# Tuning a nanobody against an SRPBCC family protein

The starting design is a nanobody that rests all three of its binding loops, CDR1, CDR2 and CDR3, on an SRPBCC family protein from a Candidatus Manganitrophaceae bacterium.

Target: MNSHTRTVTIQAEWKKVYDFLANPANLPKWAICFCQDIKHDANDWIVTTPMGEMKIRYDTDAERGLIDFYYGPDSNPAFTRVVPNGPEGTKYIFTFFQGPEIPDEVFAEQIKGLKTELSVLKDLMEN

Starting nanobody: EVQLVESGGGLVQPGGSLRLSCAASGRAFGFLSMAWFRQAPGQEREFVAGIGLNPSNTLYADSVRGRFTNSRDNSKNTLYLQMNSLRAEDTAVYYCAAVFRWNGRISTPAEEYKYWGQGTLVTVSS

A model of the two together, with the target as the first chain:
């Protein structure tokens, strides 16, 4: 099983970054390749993606800086961590996996998308 | 690996209609952004119509807008081009092209497409 881990260093206090990322309403502000929009429908969060609508679930632990995403009908995971990088900095760590039905070419496109999205996140947090 | 096979080309009179099909084999059709290109003798391949992963996301060259309709049926792994009001200048070999995408972008340059069919000849003549 292929996986990919990408990190971004953000010149912003880690709790500010954590609170932003842990709020599902903020997903379309930074995850721009994946998420065109998000809505809360009953007990579910529904994202609009280029592939259509899908469910996303957040599993968070603010004490440990944990934000795990589970998306789509198969609950595909993305494991992320927000950690301090000095007193005024943050390292955001994002790991996701190539599902068995995802061709290598699609996985490469997903990686390119994540790189763009983490750059957008950095810009948002630092301004 | 993806293989594309076009069909439906032929001889048609000006003002007539023709429907091209492109059957895809291989995996993960739903992640393919697909397009039709055409090439007349002595010309470079030109973009005709594209369709994204979402079937409602379409893009047409100005020369065919309003006359051609691009569509896809993901249950049959097939791309279609309905060509109406055909003109002599529509005469060309038509190619189906595809590339894996994760976003909704439709590319118009031919070099952005990795997989190509063999082509099907469309002749519009009296």
């Amino acid at each position: 099983m292929n996986s990919h881990t990408r990190t971004v260093t953000i010149q912003a206090e880690w709790k500010k970054v954590y609170d932003f990322l842990a709020n599902p309403a903020n997903l379309p502000k930074w995850a721009i390749c994946f998420c065109q929009d998000i809505k809360h429908d009953a007990n579910d969060w529904i994202v609009t993606t280029p592939m259509g609508e899908m469910k996303i679930r957040y599993d968070t632990d603010a004490e440990r800086g944990l934000i795990d995403f589970y998306y789509g009908p198969d609950s595909n995971p993305a494991f992320t961590r927000v950690v301090p990088n000095g007193p005024e900095g943050t390292k955001y760590i994002f790991t996701f996996f190539q599902g068995p039905e995802i061709p290598d070419e699609v996985f490469a496109e997903q990686i390119k998308g994540l790189k763009t999205e983490l750059s957008v996140l950095k810009d948002l947090m630092e301004n | 690996e993806v293989q594309l096979v076009e069909s439906g080309g032929g001889l048609v009179q000006p003002g007539g209609s023709l429907r091209l099909s492109c059957a895809a084999s291989g995996r993960a059709f739903g992640f393919l952004s697909m397009a039709w290109f055409r090439q007349a003798p002595g010309q470079e391949r030109e973009f005709v119509a594209g369709i994204g992963l979402n079937p409602s996301n379409t893009l047409y060259a100005d020369s065919v807008r309003g006359r051609f309709t691009n569509s896809r049926d993901n249950s049959k792994n097939t791309l279609y081009l309905q060509m109406n009001s055909l003109r002599a200048e529509d005469t060309a070999v038509y190619y189906c092209a595809a590339v894996f995408r994760w976003n909704g972008r439709i590319s118009t340059p031919a070099e952005e497409y990795k997989y190509w069919g063999q082509g099907t000849l469309v002749t519009v003549s009296s």

Numbering runs sequentially along each chain, not by an antibody scheme. In CDR1, Ala28 meets target Pro103, while Phe31 lies against target Met51, Ile102 and Val106. Leu53 in CDR2 also touches target Met51. CDR3 sets Phe100 and Trp102 against a target helix, whose Glu105 and Glu109 make polar contacts with the nanobody.

All structures and outcomes here are computed, so every statement about binding is a prediction rather than a measurement. Each variant is compared with the baseline, the best design so far.

## R101V + W102T + K114Y

Arg101 and Lys114 form salt bridges with target Glu109 and Glu105, and Trp102 contacts target Phe34, Met51, Glu109 and Gln110. What happens when all three change?

Result: The variant is predicted to destabilize the complex. It cannot be placed reliably on the target, so blaming the lost ring or charges is only an inference.

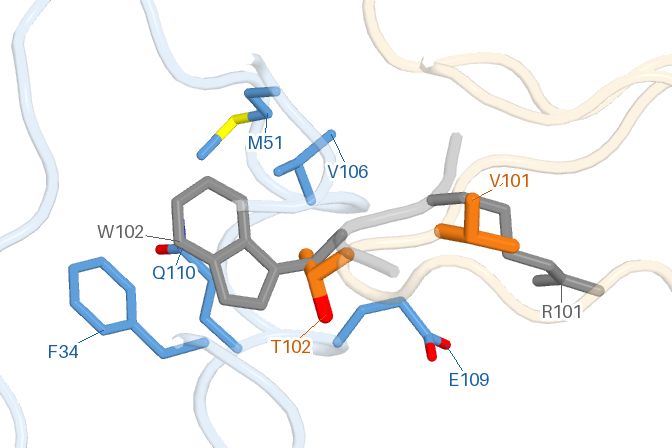
W102T and R101V near target Phe34, Met51 and Glu109, with old side chains gray, new ones orange and target residues blue. The close-ups each come from a single predicted structure, whose polar contacts are dashed; a bond that most other predictions lack is treated as absent in the text.

## L53H + W102G + G104R

Leu53 and Trp102 share target Met51, while Gly104 in CDR3 grazes target Pro50. How do histidine, glycine and arginine compare?

Result: A predicted loss, with no dependable binding geometry. Stripping hydrophobic cover from target Met51 may contribute.

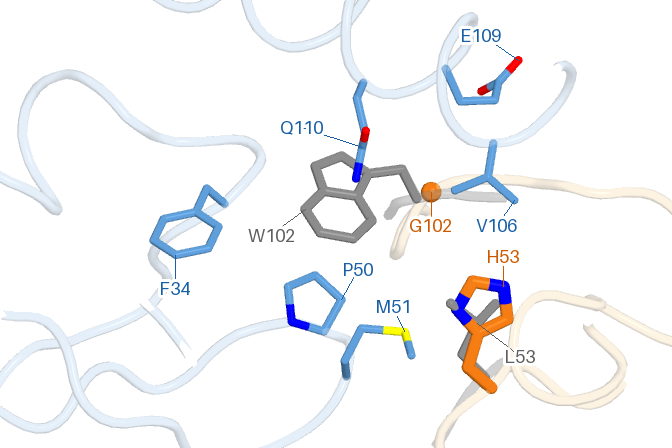
W102G and L53H, laid onto the earlier design's pose, near target Phe34, Pro50 and Met51.

## R27E + F100I + R101N

Arg27 in CDR1 brushes target Pro100, Phe100 rests on target Pro103, Glu105 and Val106, and Arg101 pairs with target Glu109. Do these replacements help or hurt?

Result: They are expected to hurt. The pose is uncertain, but a more negative nanobody may suit the acidic helix poorly.

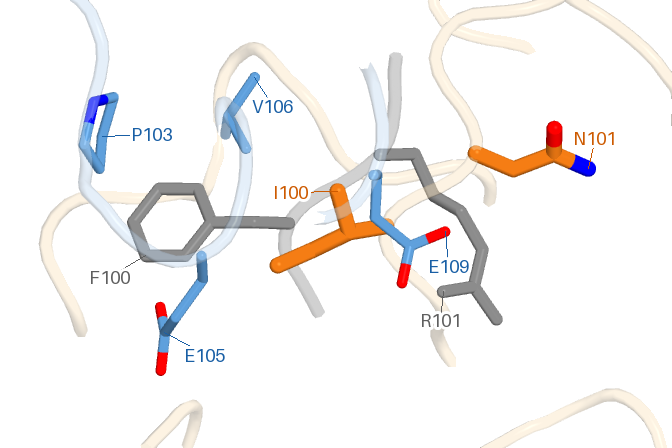
F100I and R101N beside target Pro103, Glu105, Val106 and Glu109.

## G104F

Gly104 has no side chain and only skims target Pro50. What does an aromatic ring do here?

Result: The mutation is predicted to stabilize the complex greatly and joins the baseline. Phe104 contacts target Cys33, Phe34, Cys35, Gln36, Thr48, Thr49 and Pro50, and Trp102 now reaches that proline too. Lys114 and Tyr115 lose their bonds to target Glu105, suggesting that the newly buried surface outweighs those polar links.

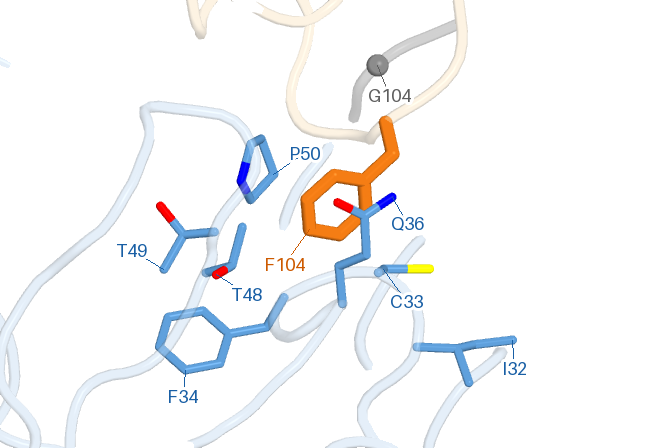
G104F among target Cys33, Phe34, Gln36, Thr49 and Pro50.

## F31I

Phe31 now spans target Met51, Ile102, Pro103 and Val106. How does isoleucine, hydrophobic but branched, fare?

Result: A large predicted loss. Ile31 keeps only target Met51 and Val106, and CDR2 loses its packing against that methionine. The polar links to target Glu105 return without compensating. The ring's reach probably matters more than hydrophobicity alone.

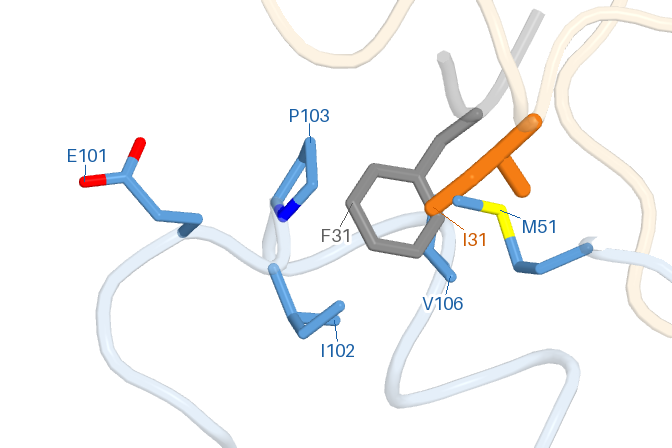
F31I with target Met51, Ile102, Pro103 and Val106.

## G30L + R101Y + F104K

Gly30 in CDR1 lightly touches target Met51, Arg101 now only grazes target Val106 and Glu109, and Phe104 covers the patch around target Cys33 and Pro50. What follows from changing them together?

Result: The combination is predicted to be strongly deleterious, and no reliable pose emerges. Putting a charge on the patch that held the ring is a plausible cause.

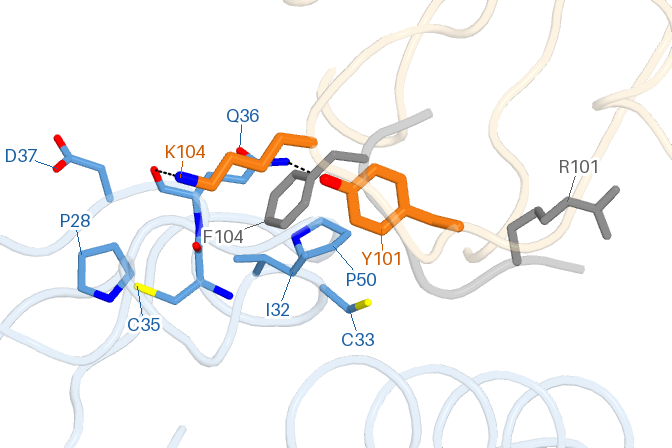
F104K and R101Y, with target Cys33, Cys35, Gln36 and Pro50.

## N54V + W102I + N103V

Asn54 in CDR2 makes a backbone hydrogen bond with target Pro50. Trp102 contacts target Phe34, Pro50, Met51, Val106 and Gln110, while Asn103 brushes target Cys33, Pro50 and Glu109. How do three branched aliphatic residues perform?

Result: They are predicted to destabilize the complex. Val54 touches target Met51 but lacks the hydrogen bond, Ile102 misses target Phe34 and Pro50, and Val103 makes little contact. Either the missing bond or the smaller footprint could be responsible.

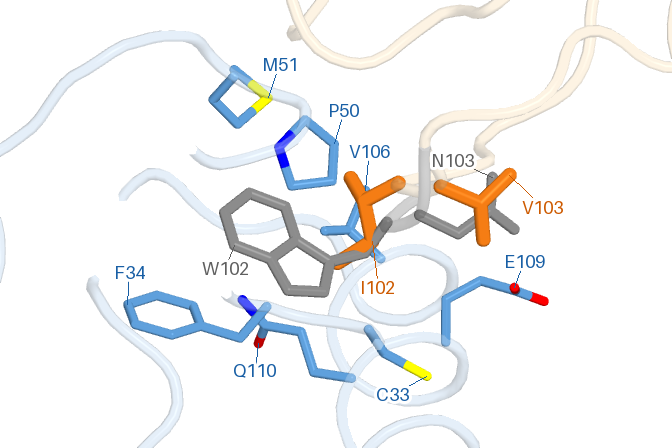
W102I and N103V near target Phe34, Pro50, Met51 and Gln110.

## F100N

Phe100 lies over target Pro103, Glu105 and Val106 at the start of the helix. What does a small polar amide do there?

Result: It is expected to hurt badly. Asn100 retains target Glu105 and Val106 but loses Pro103, although Lys114 regains its salt bridge. An amide is probably a poor cover for proline and valine.

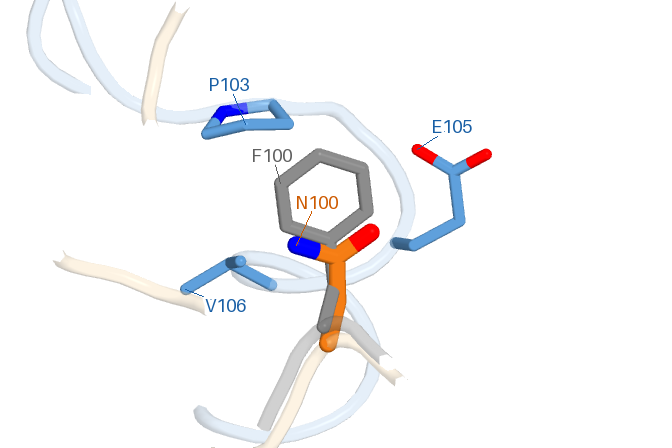
F100N against target Pro103, Glu105 and Val106.

## N54S

Besides its backbone bond to target Pro50, Asn54 leans on target Met51 and Gly52. Does shortening it matter?

Result: A predicted loss. Ser54 keeps the bond but gives up the packing, and Phe104 loses target Thr48. Asparagine's side chain apparently adds something beyond the backbone link.

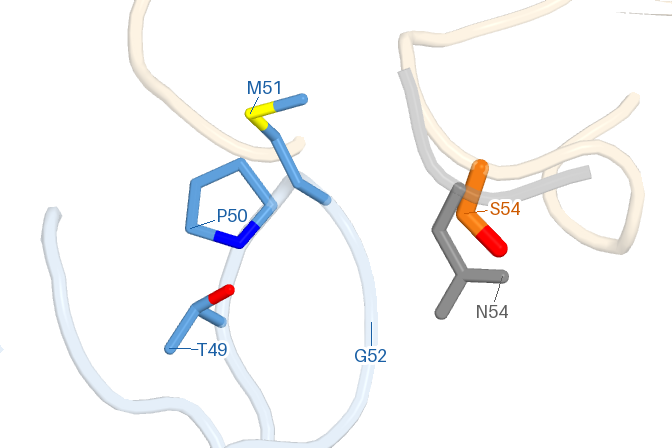
N54S beside target Pro50, Met51 and Gly52.

## G30R + N103G

Gly30 hardly reaches target Met51, and Asn103 has only glancing contacts with target Cys33, Pro50 and Glu109. What if one gains a side chain and the other loses it?

Result: The pair is predicted to be beneficial and is carried forward. Arg30 lies against target Met51 and Glu101, while Gly103 stays peripheral. A long, positive side chain plausibly suits a methionine beside an acid, though the glycine may also contribute.

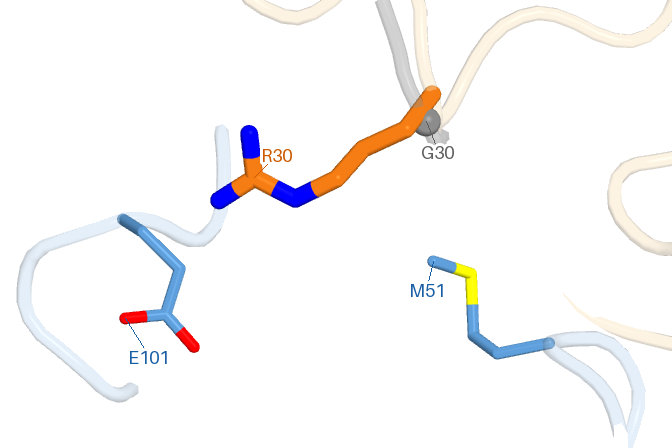
G30R with target Met51 and Glu101.

## R30F + L53S + N54S

Arg30 and Leu53 both contact target Met51, Arg30 also reaches target Glu101, and Asn54 bonds to target Pro50. How do a ring and two serines compare?

Result: This variant is expected to hurt. Phe30 keeps only target Met51, and both serines merely skim target Pro50, without the backbone bond. A looser CDR2 is a likely factor.

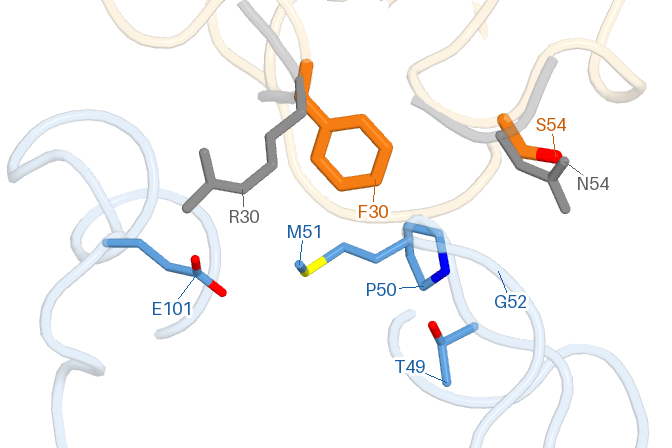
N54S and R30F near target Pro50, Met51, Gly52 and Glu101.

## R30E + F31Y

Arg30 touches target Met51 and Glu101, while Phe31 bridges target Met51, Ile102, Pro103 and Val106. What comes of reversing a charge and adding a hydroxyl?

Result: The pair is predicted to be neutral, and the baseline stays. Tyr31 preserves the ring's contacts, whereas Glu30 keeps only target Met51. Position 30 may tolerate either charge, or the mutations may offset each other.

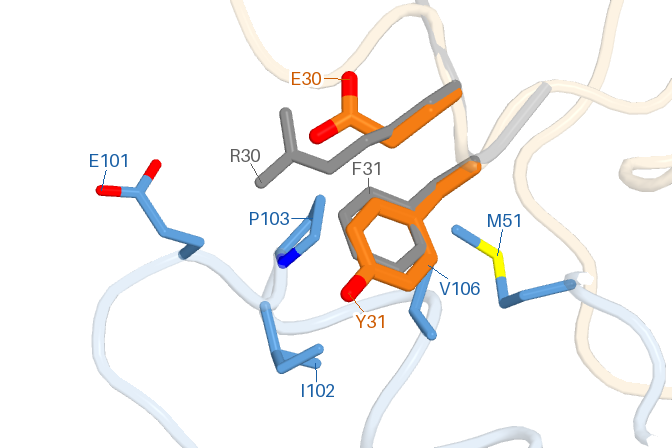
F31Y and R30E with target Met51, Glu101, Pro103 and Val106.

## R30H + F31N + F100L

Arg30 reaches target Met51 and Glu101, and Phe31 and Phe100 share target Pro103 and Val106. What is the effect of smaller residues at all three?

Result: They are predicted to destabilize the complex severely. His30 scarcely meets the target, Asn31 retains only target Val106, and Leu100 misses target Pro103. Taking both rings off that proline probably hurts, consistent with F31I and F100N.

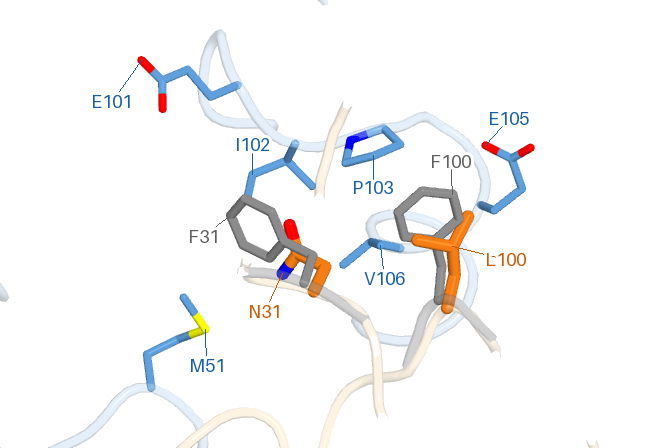
F31N and F100L around target Met51, Pro103, Glu105 and Val106.

## F100R + R101I + Y115N

Phe100 covers target Pro103, Glu105 and Val106, while Arg101 and Tyr115 only brush the helix. How does shifting the arginine along CDR3 and shrinking Tyr115 turn out?

Result: The predicted loss is large. Arg100 forms a salt bridge with target Glu105 but leaves Pro103, Ile101 remains marginal, and Asn115 has no stable contact. The new ion pair seems unable to replace aromatic packing.

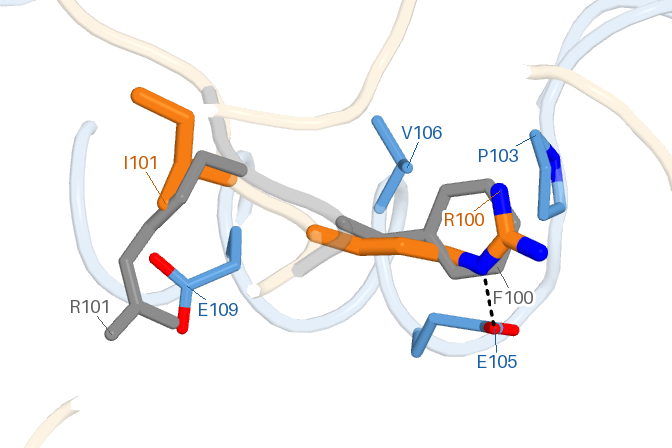
F100R and R101I beside target Pro103, Glu105, Val106 and Glu109.

## F104K

In this baseline, Phe104 contacts target Ile32 through Gln36, plus Thr49 and Pro50. What does lysine do as a lone mutation?

Result: It is predicted to be strongly deleterious. Lys104 holds only target Gln36, and Trp102 loses target Val106. A flexible, charged chain likely cannot cover this uncharged patch as a flat ring does.

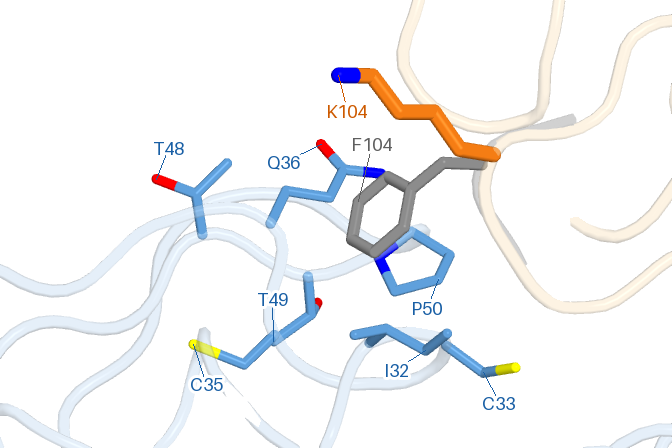
F104K among target Ile32, Cys33, Gln36, Thr49 and Pro50.

## A28L + M34V + L53M

Ala28 touches target Pro103, Leu53 touches target Met51, and the nanobody's Met34 has no persistent target contact. Where does exchanging these hydrophobic residues lead?

Result: A predicted gain, and all three enter the baseline. Leu28 stays on target Pro103, Met53 spans target Pro50 and Met51, and Val34 remains off the interface. Trp102 gains target Cys33 but loses Val106, while Arg30 leaves target Met51 and Phe100 leaves target Pro103. Methionine's reach may help, but these mixed changes give no clear explanation.

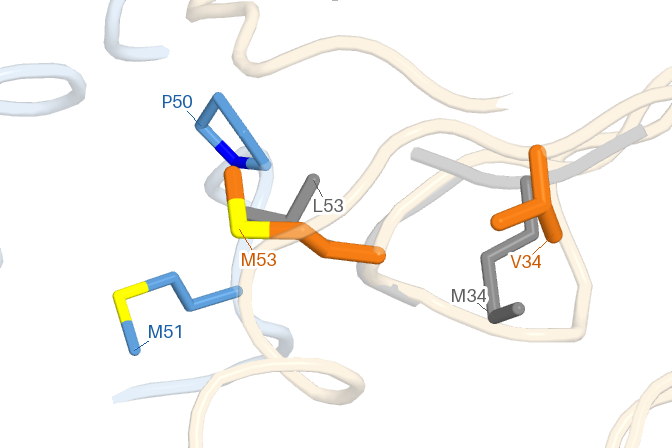
L53M and M34V, with target Pro50 and Met51.

## M53I + N54V + F104N

Met53, Asn54 and Phe104 converge on target Pro50, with Phe104 also covering target Cys33 through Gln36. How do two branched residues and an amide fare?

Result: They are expected to hurt greatly. No trustworthy pose is available, though losing the ring at 104 again seems a likely contributor.

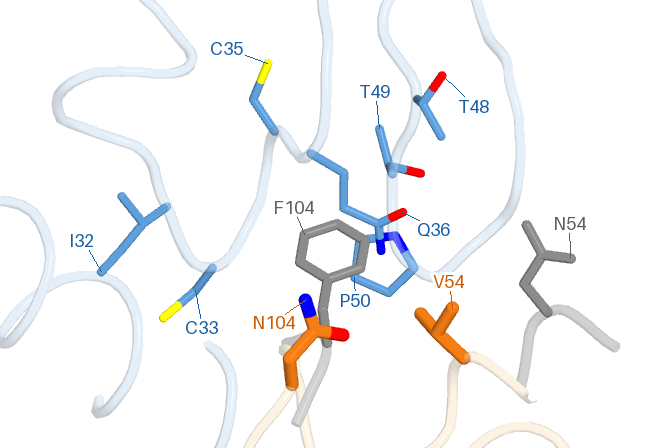
F104N and N54V near target Cys33, Gln36, Thr49 and Pro50.

## R101Y + F104L

Arg101 grazes target Glu109, and Phe104 rests on target Cys33 through Gln36, Thr49 and Pro50. What happens with tyrosine at one and leucine at the other?

Result: A large predicted loss. Tyr101 remains marginal, Leu104 keeps most partners but misses target Phe34, and Trp102 loses target Cys33. Leucine may be too small for the patch, although R101Y could share the blame.

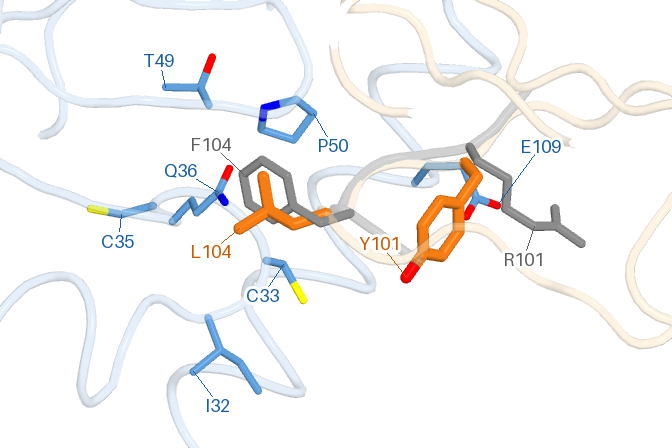
F104L and R101Y with target Cys33, Gln36, Pro50 and Glu109.

## The final design and what the target wants

The best design carries A28L + G30R + M34V + L53M + N103G + G104F. It is predicted to form a far more stable complex than the starting nanobody, and its interface is modelled with confidence.

Final nanobody: EVQLVESGGGLVQPGGSLRLSCAASGRLFRFLSVAWFRQAPGQEREFVAGIGMNPSNTLYADSVRGRFTNSRDNSKNTLYLQMNSLRAEDTAVYYCAAVFRWGFRISTPAEEYKYWGQGTLVTVSS

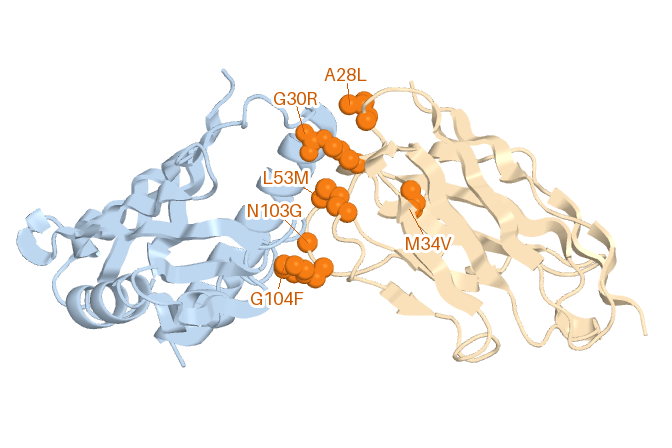
The final complex, with the target pale blue, the nanobody pale orange and side chains that differ from the start as orange spheres.

The predictions favor an interface carried by aromatic side chains. The clearest case is Phe104, lying between the target's Cys33 to Gln36 stretch and Pro50. Position 31 favors phenylalanine, or perhaps tyrosine, linking target Met51 to Pro103 and Val106, and Phe100 suits the start of the helix. Trp102 also appears worth keeping, though it is never changed alone.

Around these rings, the predictions favor Asn54, whose backbone bonds to target Pro50. Hydrophobic residues at 28 and 53 and arginine at 30, which ends in a salt bridge with target Glu101, also fit, though their support comes only from combined mutations. The predictions argue against shortening Asn54 or trading the rings for aliphatic, small polar or charged side chains, even when a salt bridge to target Glu105 comes in return.